Side-chain replacements in a nanobody against a DinB-like protein

The target is a DinB-like domain-containing protein from Bacillales.

Target sequence: MKINNQARESLFVEVEHLTNEELNKKPSENEWSIKQVLEHLYLMEGAIAKTIQYQLSAGEDSVVGDKPIELSVNRSTKVQAPDFANPSDDFATLDELKEKLSQTHEALSAIAYNTPSDILRSKSYPHPVFGDMNLSQWIPFTAYHEMRHTEQIKEVKEKLGFN

Starting nanobody, numbered sequentially: QVQLVESGGGLVQAGGSLRLSCAASGFTGFILFDAWFRRAPGKEREFVAAIRWSDGITYYTDSVKGRFTISRDHAKNTVSLQMNSLRPEDTAVYYCARVVRRRRKLSIEYIDYWGQGTRVTVSA

Here is the predicted structure of the unmutated complex.
Amino acid sequence: MKINNQARESLFVEVEHLTNEELNKKPSENEWSIKQVLEHLYLMEGAIAKTIQYQLSAGEDSVVGDKPIELSVNRSTKVQAPDFANPSDDFATLDELKEKLSQTHEALSAIAYNTPSDILRSKSYPHPVFGDMNLSQWIPFTAYHEMRHTEQIKEVKEKLGFN
Amino acid sequence: QVQLVESGGGLVQAGGSLRLSCAASGFTGFILFDAWFRRAPGKEREFVAAIRWSDGITYYTDSVKGRFTISRDHAKNTVSLQMNSLRPEDTAVYYCARVVRRRRKLSIEYIDYWGQGTRVTVSA
Repeated sequence: MKINNQARESLFVEVEHLTNEELNKKPSENEWSIKQVLEHLYLMEGAIAKTIQYQLSAGEDSVVGDKPIELSVNRSTKVQAPDFANPSDDFATLDELKEKLSQTHEALSAIAYNTPSDILRSKSYPHPVFGDMNLSQWIPFTAYHEMRHTEQIKEVKEKLGFN
Repeated sequence: QVQLVESGGGLVQAGGSLRLSCAASGFTGFILFDAWFRRAPGKEREFVAAIRWSDGITYYTDSVKGRFTISRDHAKNTVSLQMNSLRPEDTAVYYCARVVRRRRKLSIEYIDYWGQGTRVTVSA
């Protein structure tokens, strides 16, 4: 979880100073607001935590080679957001978003600290680009995914003139 | 100004071999990875192989492990993909990619560059 905690800290640095109005402003019709990026992040982290829990309890053993999950930081390795991770257009406050992000982060953190690494590596779940990934890699993958979206937030801030 | 140029694609019979090469020029920053991705007809782009530039650790998608070998040449700034025991399902456009870490003011930036792709066709 060290990299995941570092990514979360960097994410909050980029948004802590923004007003709720700024968070919810879209840069264009076809681009996510910062609120929508934050919502996508907690939807994804929550889904990954639930998927890991399900595979630990009910999944078949599957030993697969490590994948280069650090490639997930770049924005041109496109995977379309799954429907469950598609953010709404609803207004949200920074406090609401931070609470949701903290809840999903705690869920993932609990799995990482309570589950032996060899157990996590004994099971896998498919990624649309990398193929089968062991559950141990899905945890830091969440951090690299978050780092990519932190760069997206910086781009949105620049487009809208926030700093 | 940053360019990646693939070469070595073509038509080959099943069981054959090809060697892809990626020549890189015009870089700024620290290279993290060189990688090969592929897009088969009617499918999304998928990961094939990667090499971490700092230590040379290699990664492969499961279907190519043991058949494909990624390698690099620091002096020539090139990366290659040796493809052995080719199968019809390996038919795709193969893309070279490079991930770079760059310091920009007080932040760290990750940038990826892509080549135009080289077609590999494996006939039954």

All structures and binding effects here are computed, not measured.

Step 1. What does S107R/D112L, in the nanobody's CDR3, do?

Prediction: The pair is computed to be strongly favorable and becomes the running best. Ser107 only grazes target Lys154, whereas Arg107 packs against it and forms salt bridges with target Glu155 and Glu158. Leu112, like Asp112, rests on target Asn74, and its backbone hydrogen-bonds to target Ser76. Binder Tyr110 also gains contacts with target Asn74 and Arg75. This step alone cannot divide the credit.

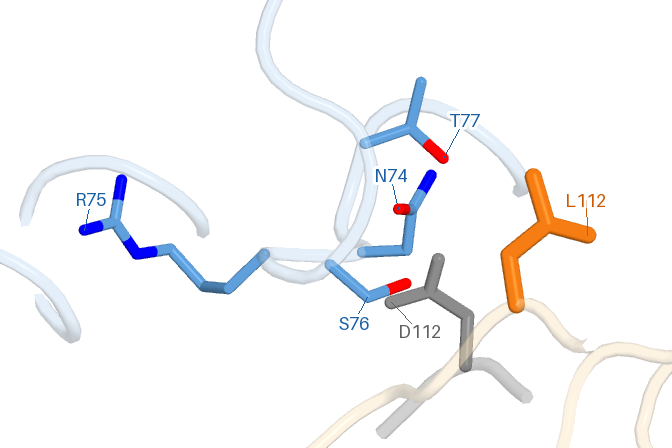
D112L, with the old side chain gray, the new one orange, and target Asn74, Arg75, Ser76 and Thr77 blue. These views use one predicted model apiece and draw its polar contacts as dashes; the discussion ignores those that don't recur across predictions.

Step 2. How does I111S in CDR3 fare?

Prediction: It is computed to be strongly unfavorable. Ile111 only brushes target Ser76, yet serine leaves no reliably modelled complex. The contacts do not explain this; isoleucine may support the loop's shape.

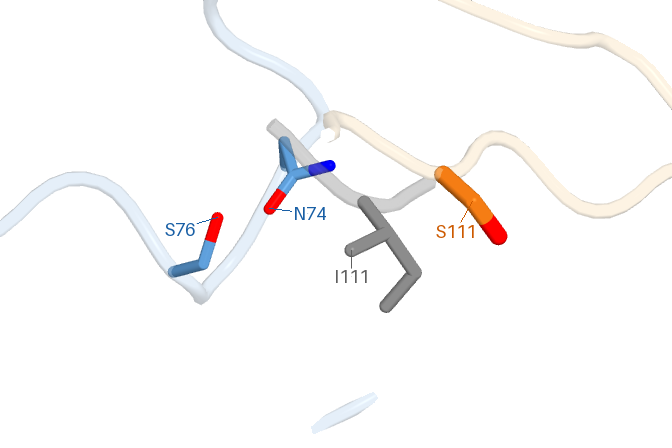
I111S beside target Asn74 and Ser76.

Step 3. What follows from Y110I/L112I in CDR3?

Prediction: A strongly unfavorable effect is computed. Tyr110 lies against target Val73 and Asn74, and Leu112 against Asn74, but the variant cannot be placed with confidence. Isoleucines branch near the backbone and might disturb this loop's hydrogen bonds to target Arg75 and Ser76.

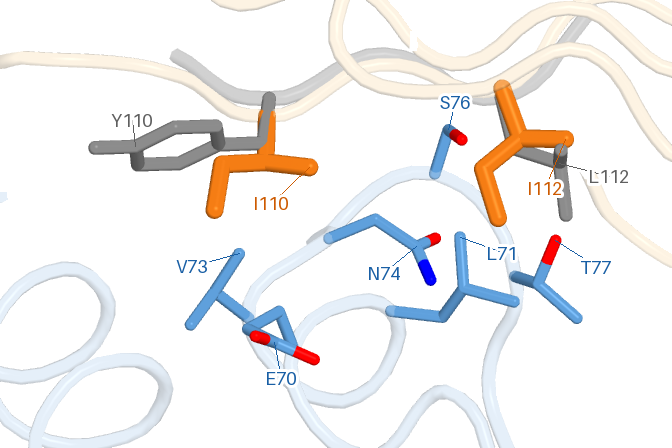
Y110I/L112I laid onto the earlier pose, near target Val73, Asn74 and Ser76.

Step 4. What about Y59E/I108Q, in CDR2 and CDR3?

Prediction: Together they are computed to be strongly unfavorable, with no dependable pose. Tyr59 covers target Asp66, Lys67 and Pro68, while Ile108 hardly reaches target Glu151. Trading a ring for a negative charge near Asp66 is a plausible cause, though neither replacement is tested alone.

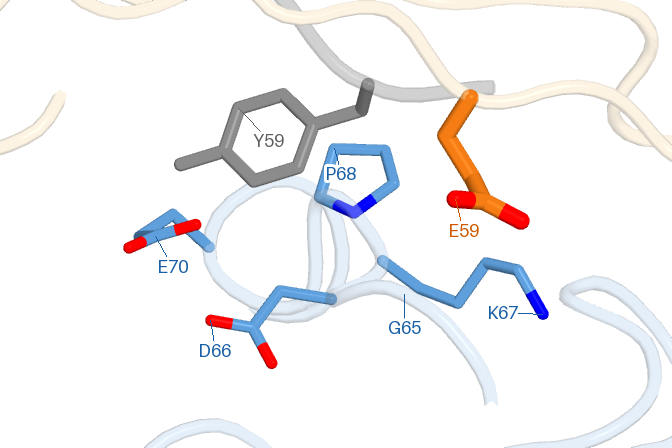
Y59E beside target Asp66, Lys67 and Pro68.

Step 5. How does I111Y/L112H in CDR3 compare?

Prediction: The computed effect is strongly unfavorable. Tyr111 finds no lasting partner, and His112 still meets target Asn74 but lacks the hydrogen bond to Ser76. Binder Tyr110 also loses target Asn74 and Arg75, suggesting that the loop sits less snugly.

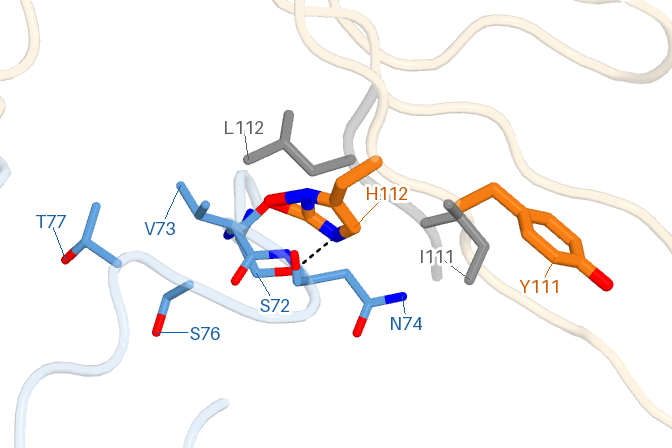
I111Y/L112H near target Val73, Asn74 and Ser76.

Step 6. What happens with L112D, which restores the starting CDR3 residue?

Prediction: This replacement is computed to be strongly unfavorable. The nanobody adopts a different pose, in which Asp112 holds neither target Asn74 nor Ser76. Arg107 is still present, so position 112 matters in its own right, perhaps because partly burying a charge is costly.

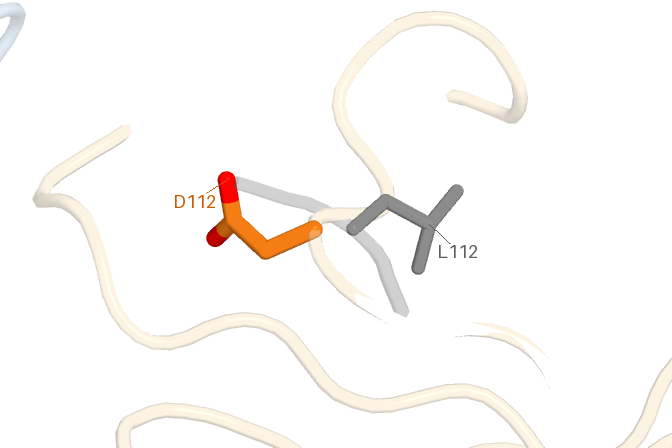
L112D, with the old binder laid onto the new pose.

Step 7. What does K105S/I108P do in CDR3?

Prediction: It is computed to be strongly unfavorable. Lys105 and Ile108 skim target Glu158 and Glu151, respectively, and neither replacement keeps steady contact. The pose shifts: binder Phe37 and Phe47 gain packing against target Leu71, but binder Arg52 loses its salt bridge to target Glu70, and Arg107 leaves target Lys154. Proline may distort the loop.

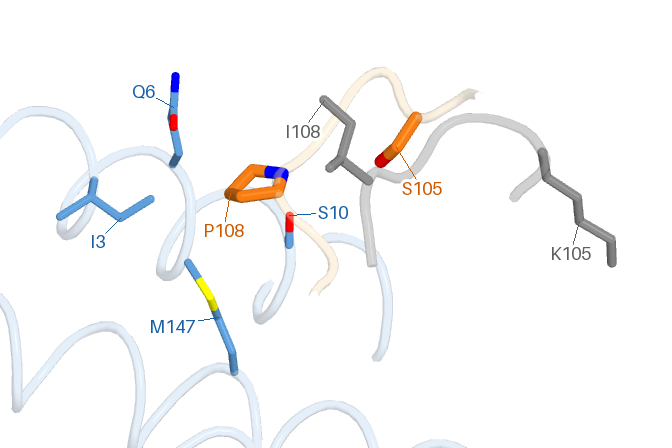
K105S/I108P, with the old binder laid onto the new pose, near target Ile3, Gln6, Ser10 and Met147.

Step 8. How does L112M in CDR3 fare?

Prediction: Methionine is computed to be favorable and joins the running best. It keeps leucine's contacts with target Asn74 and Ser76 and also reaches target Leu71. The longer, flexible nonpolar chain probably helps through this added hydrophobic packing.

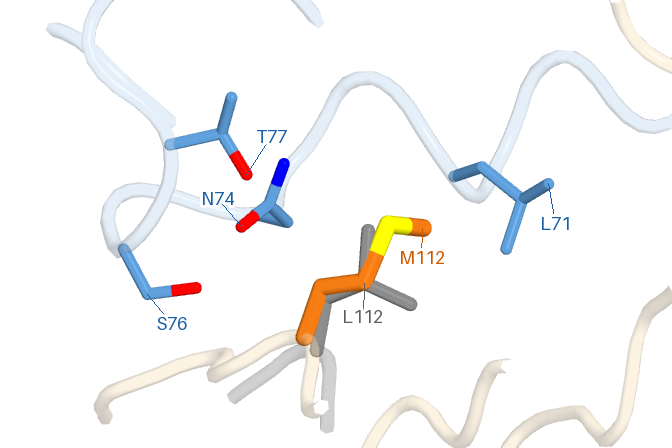
L112M with target Leu71, Asn74, Ser76 and Thr77.

Step 9. What comes of A50F in CDR2?

Prediction: The result is computed to be strongly unfavorable. Ala50 sits against target Pro68, and with phenylalanine no convincing complex emerges. A space that suits a methyl group is probably too tight for a ring.

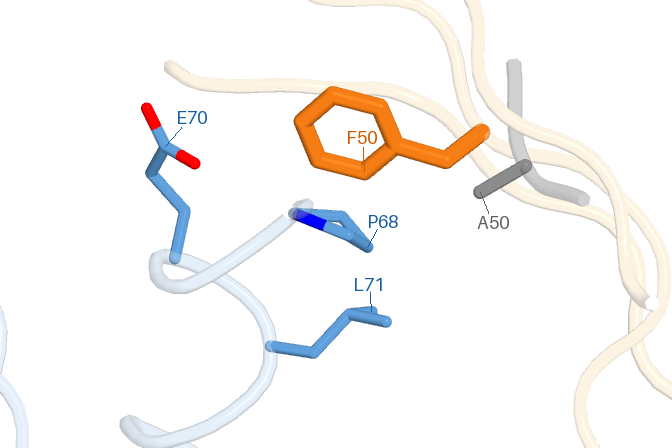
A50F near target Pro68, Glu70 and Leu71.

Step 10. And Y59N/Y110H, in CDR2 and CDR3?

Prediction: These are computed to be strongly unfavorable together, leaving the pose uncertain. Tyr59 spans target Asp66 to Pro68, and Tyr110 covers target Val73 and Asn74. Smaller polar side chains may not supply that packing, though either replacement could be responsible.

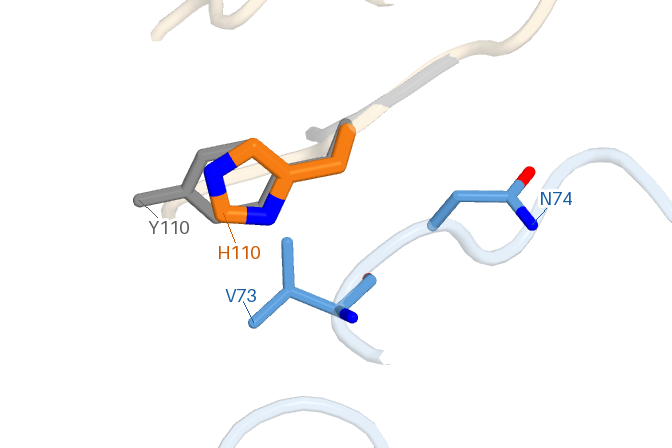
Y110H laid onto the earlier pose, beside target Val73 and Asn74.

Step 11. What is the effect of F33W/K105Y, in CDR1 and CDR3?

Prediction: The pair is computed to be roughly neutral and is not kept. Trp33 meets target Pro68, Glu70 and Leu71 just as Phe33 does, and Tyr105, like lysine, only grazes target Glu158. Binder Val99 loses target Leu71. The added bulk brings no new partner.

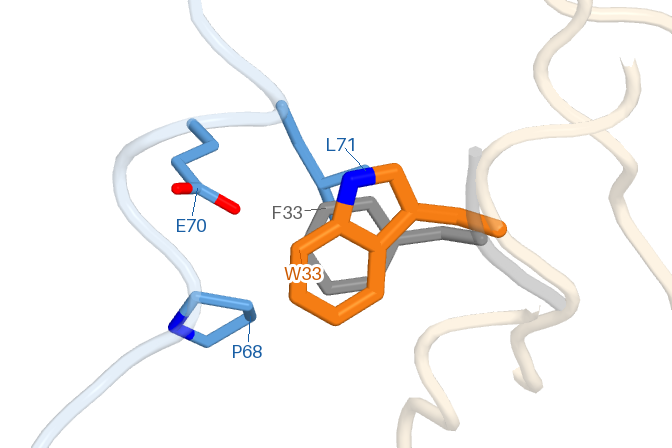
F33W with target Pro68, Glu70 and Leu71.

Step 12. What happens with V99Q in CDR3?

Prediction: A strongly favorable effect is computed, making this the running best. Valine simply rests against target Leu71. Glutamine preserves that contact and hydrogen-bonds to target Asn74 and the backbone of Glu70. These bonds from its amide likely outweigh the lost contact between binder Phe33 and target Pro68.

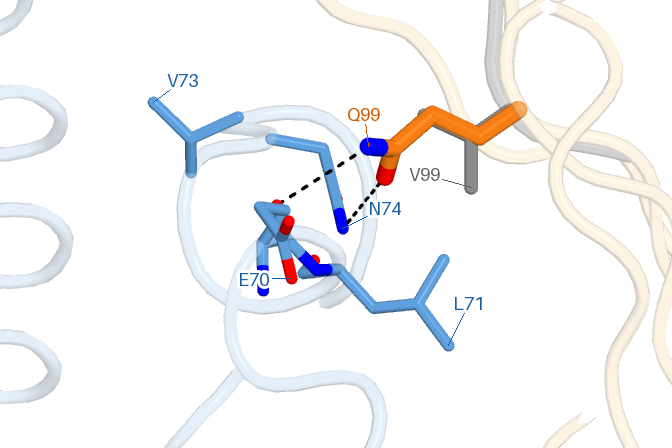
V99Q with target Glu70, Leu71, Val73 and Asn74.

Step 13. How does F33V/Y59F, in CDR1 and CDR2, compare?

Prediction: It is computed to be unfavorable. Val33 keeps target Leu71 but loses Glu70, while Phe59 retains tyrosine's partners. In the binder framework, Phe47 loses packing against target Val129, and Trp114 its hydrogen bond to target Thr77. The smaller residue at 33 may be the cause, but the missing hydroxyl at 59 could contribute.

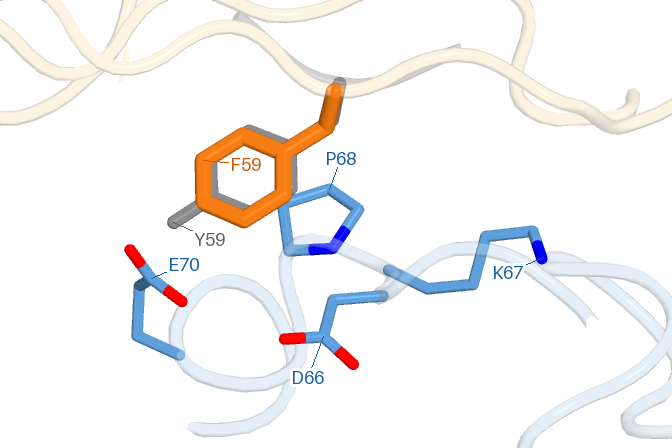
Y59F beside target Asp66, Lys67 and Pro68.

Step 14. What about Y59I/M112L, in CDR2 and CDR3?

Prediction: This combination is computed to be strongly unfavorable. Ile59 no longer reaches target Asp66, Leu112 gives up target Leu71, and binder Arg52 loses its salt bridge to target Glu70. New backbone hydrogen bonds from Ile111 and Leu112 to target Asn74 apparently cannot compensate. Step 8 suggests that removing methionine explains part of the loss.

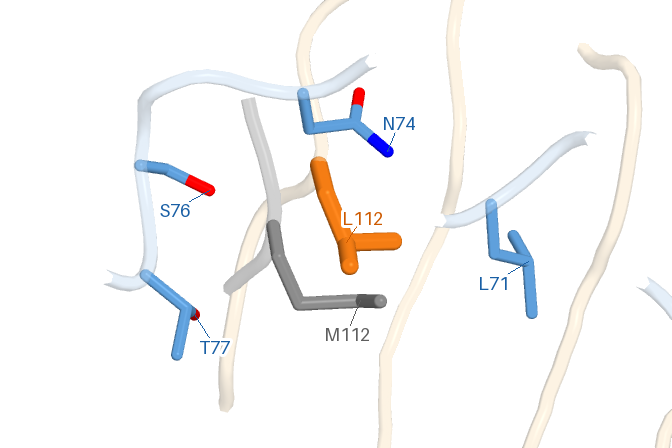
M112L with target Leu71, Asn74, Ser76 and Thr77.

Step 15. What does K105G in CDR3 do?

Prediction: Essentially no change is computed, so the running best stands. Glycine drops lysine's marginal contact with target Glu158, while binder Arg107 gains a salt bridge to target Glu151. As in step 11, the side chain at 105 seems to matter little.

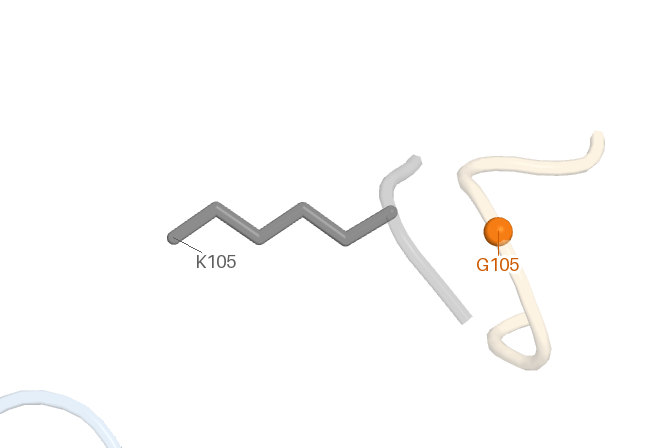
K105G, with the old binder laid onto the new pose.

The best design overall carries V99Q/S107R/D112M and is computed to be far more favorable than the start, with a confidently modelled interface.

Its sequence: QVQLVESGGGLVQAGGSLRLSCAASGFTGFILFDAWFRRAPGKEREFVAAIRWSDGITYYTDSVKGRFTISRDHAKNTVSLQMNSLRPEDTAVYYCARQVRRRRKLRIEYIMYWGQGTRVTVSA

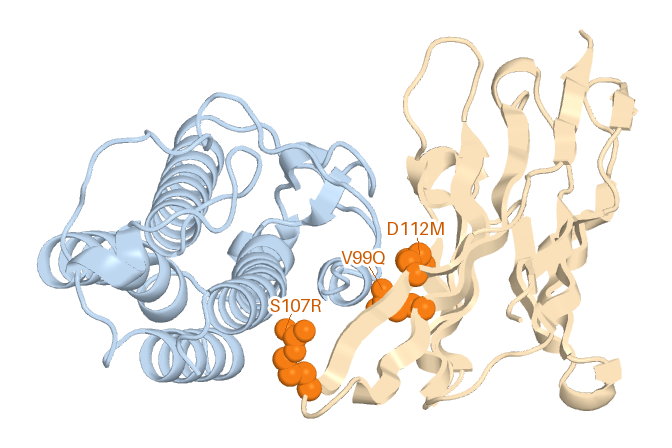
The final complex, with the target pale blue, the binder pale orange and the side chains changed by V99Q/S107R/D112M as orange spheres.

What does this target want from a binder? The predictions favor close packing along target Asp66 to Thr77, supported by well-placed polar groups. In the binder's CDR3, that means an amide at 99 for target Glu70 and Asn74, a flexible nonpolar chain at 112 reaching target Leu71, and probably a positive charge at 107 facing target Glu158.

They also favor keeping the binder's Ile111, a small residue at 50 and, judging from paired replacements, aromatic rings at 33, 59 and 110. Binder Phe37 and Phe47 add packing, and Arg52 and Asp62 add salt bridges, though none is varied here. Position 105 appears tolerant. The predictions argue against bulk at 50, serine at 111, aspartate at 112 and, less certainly, proline at 108.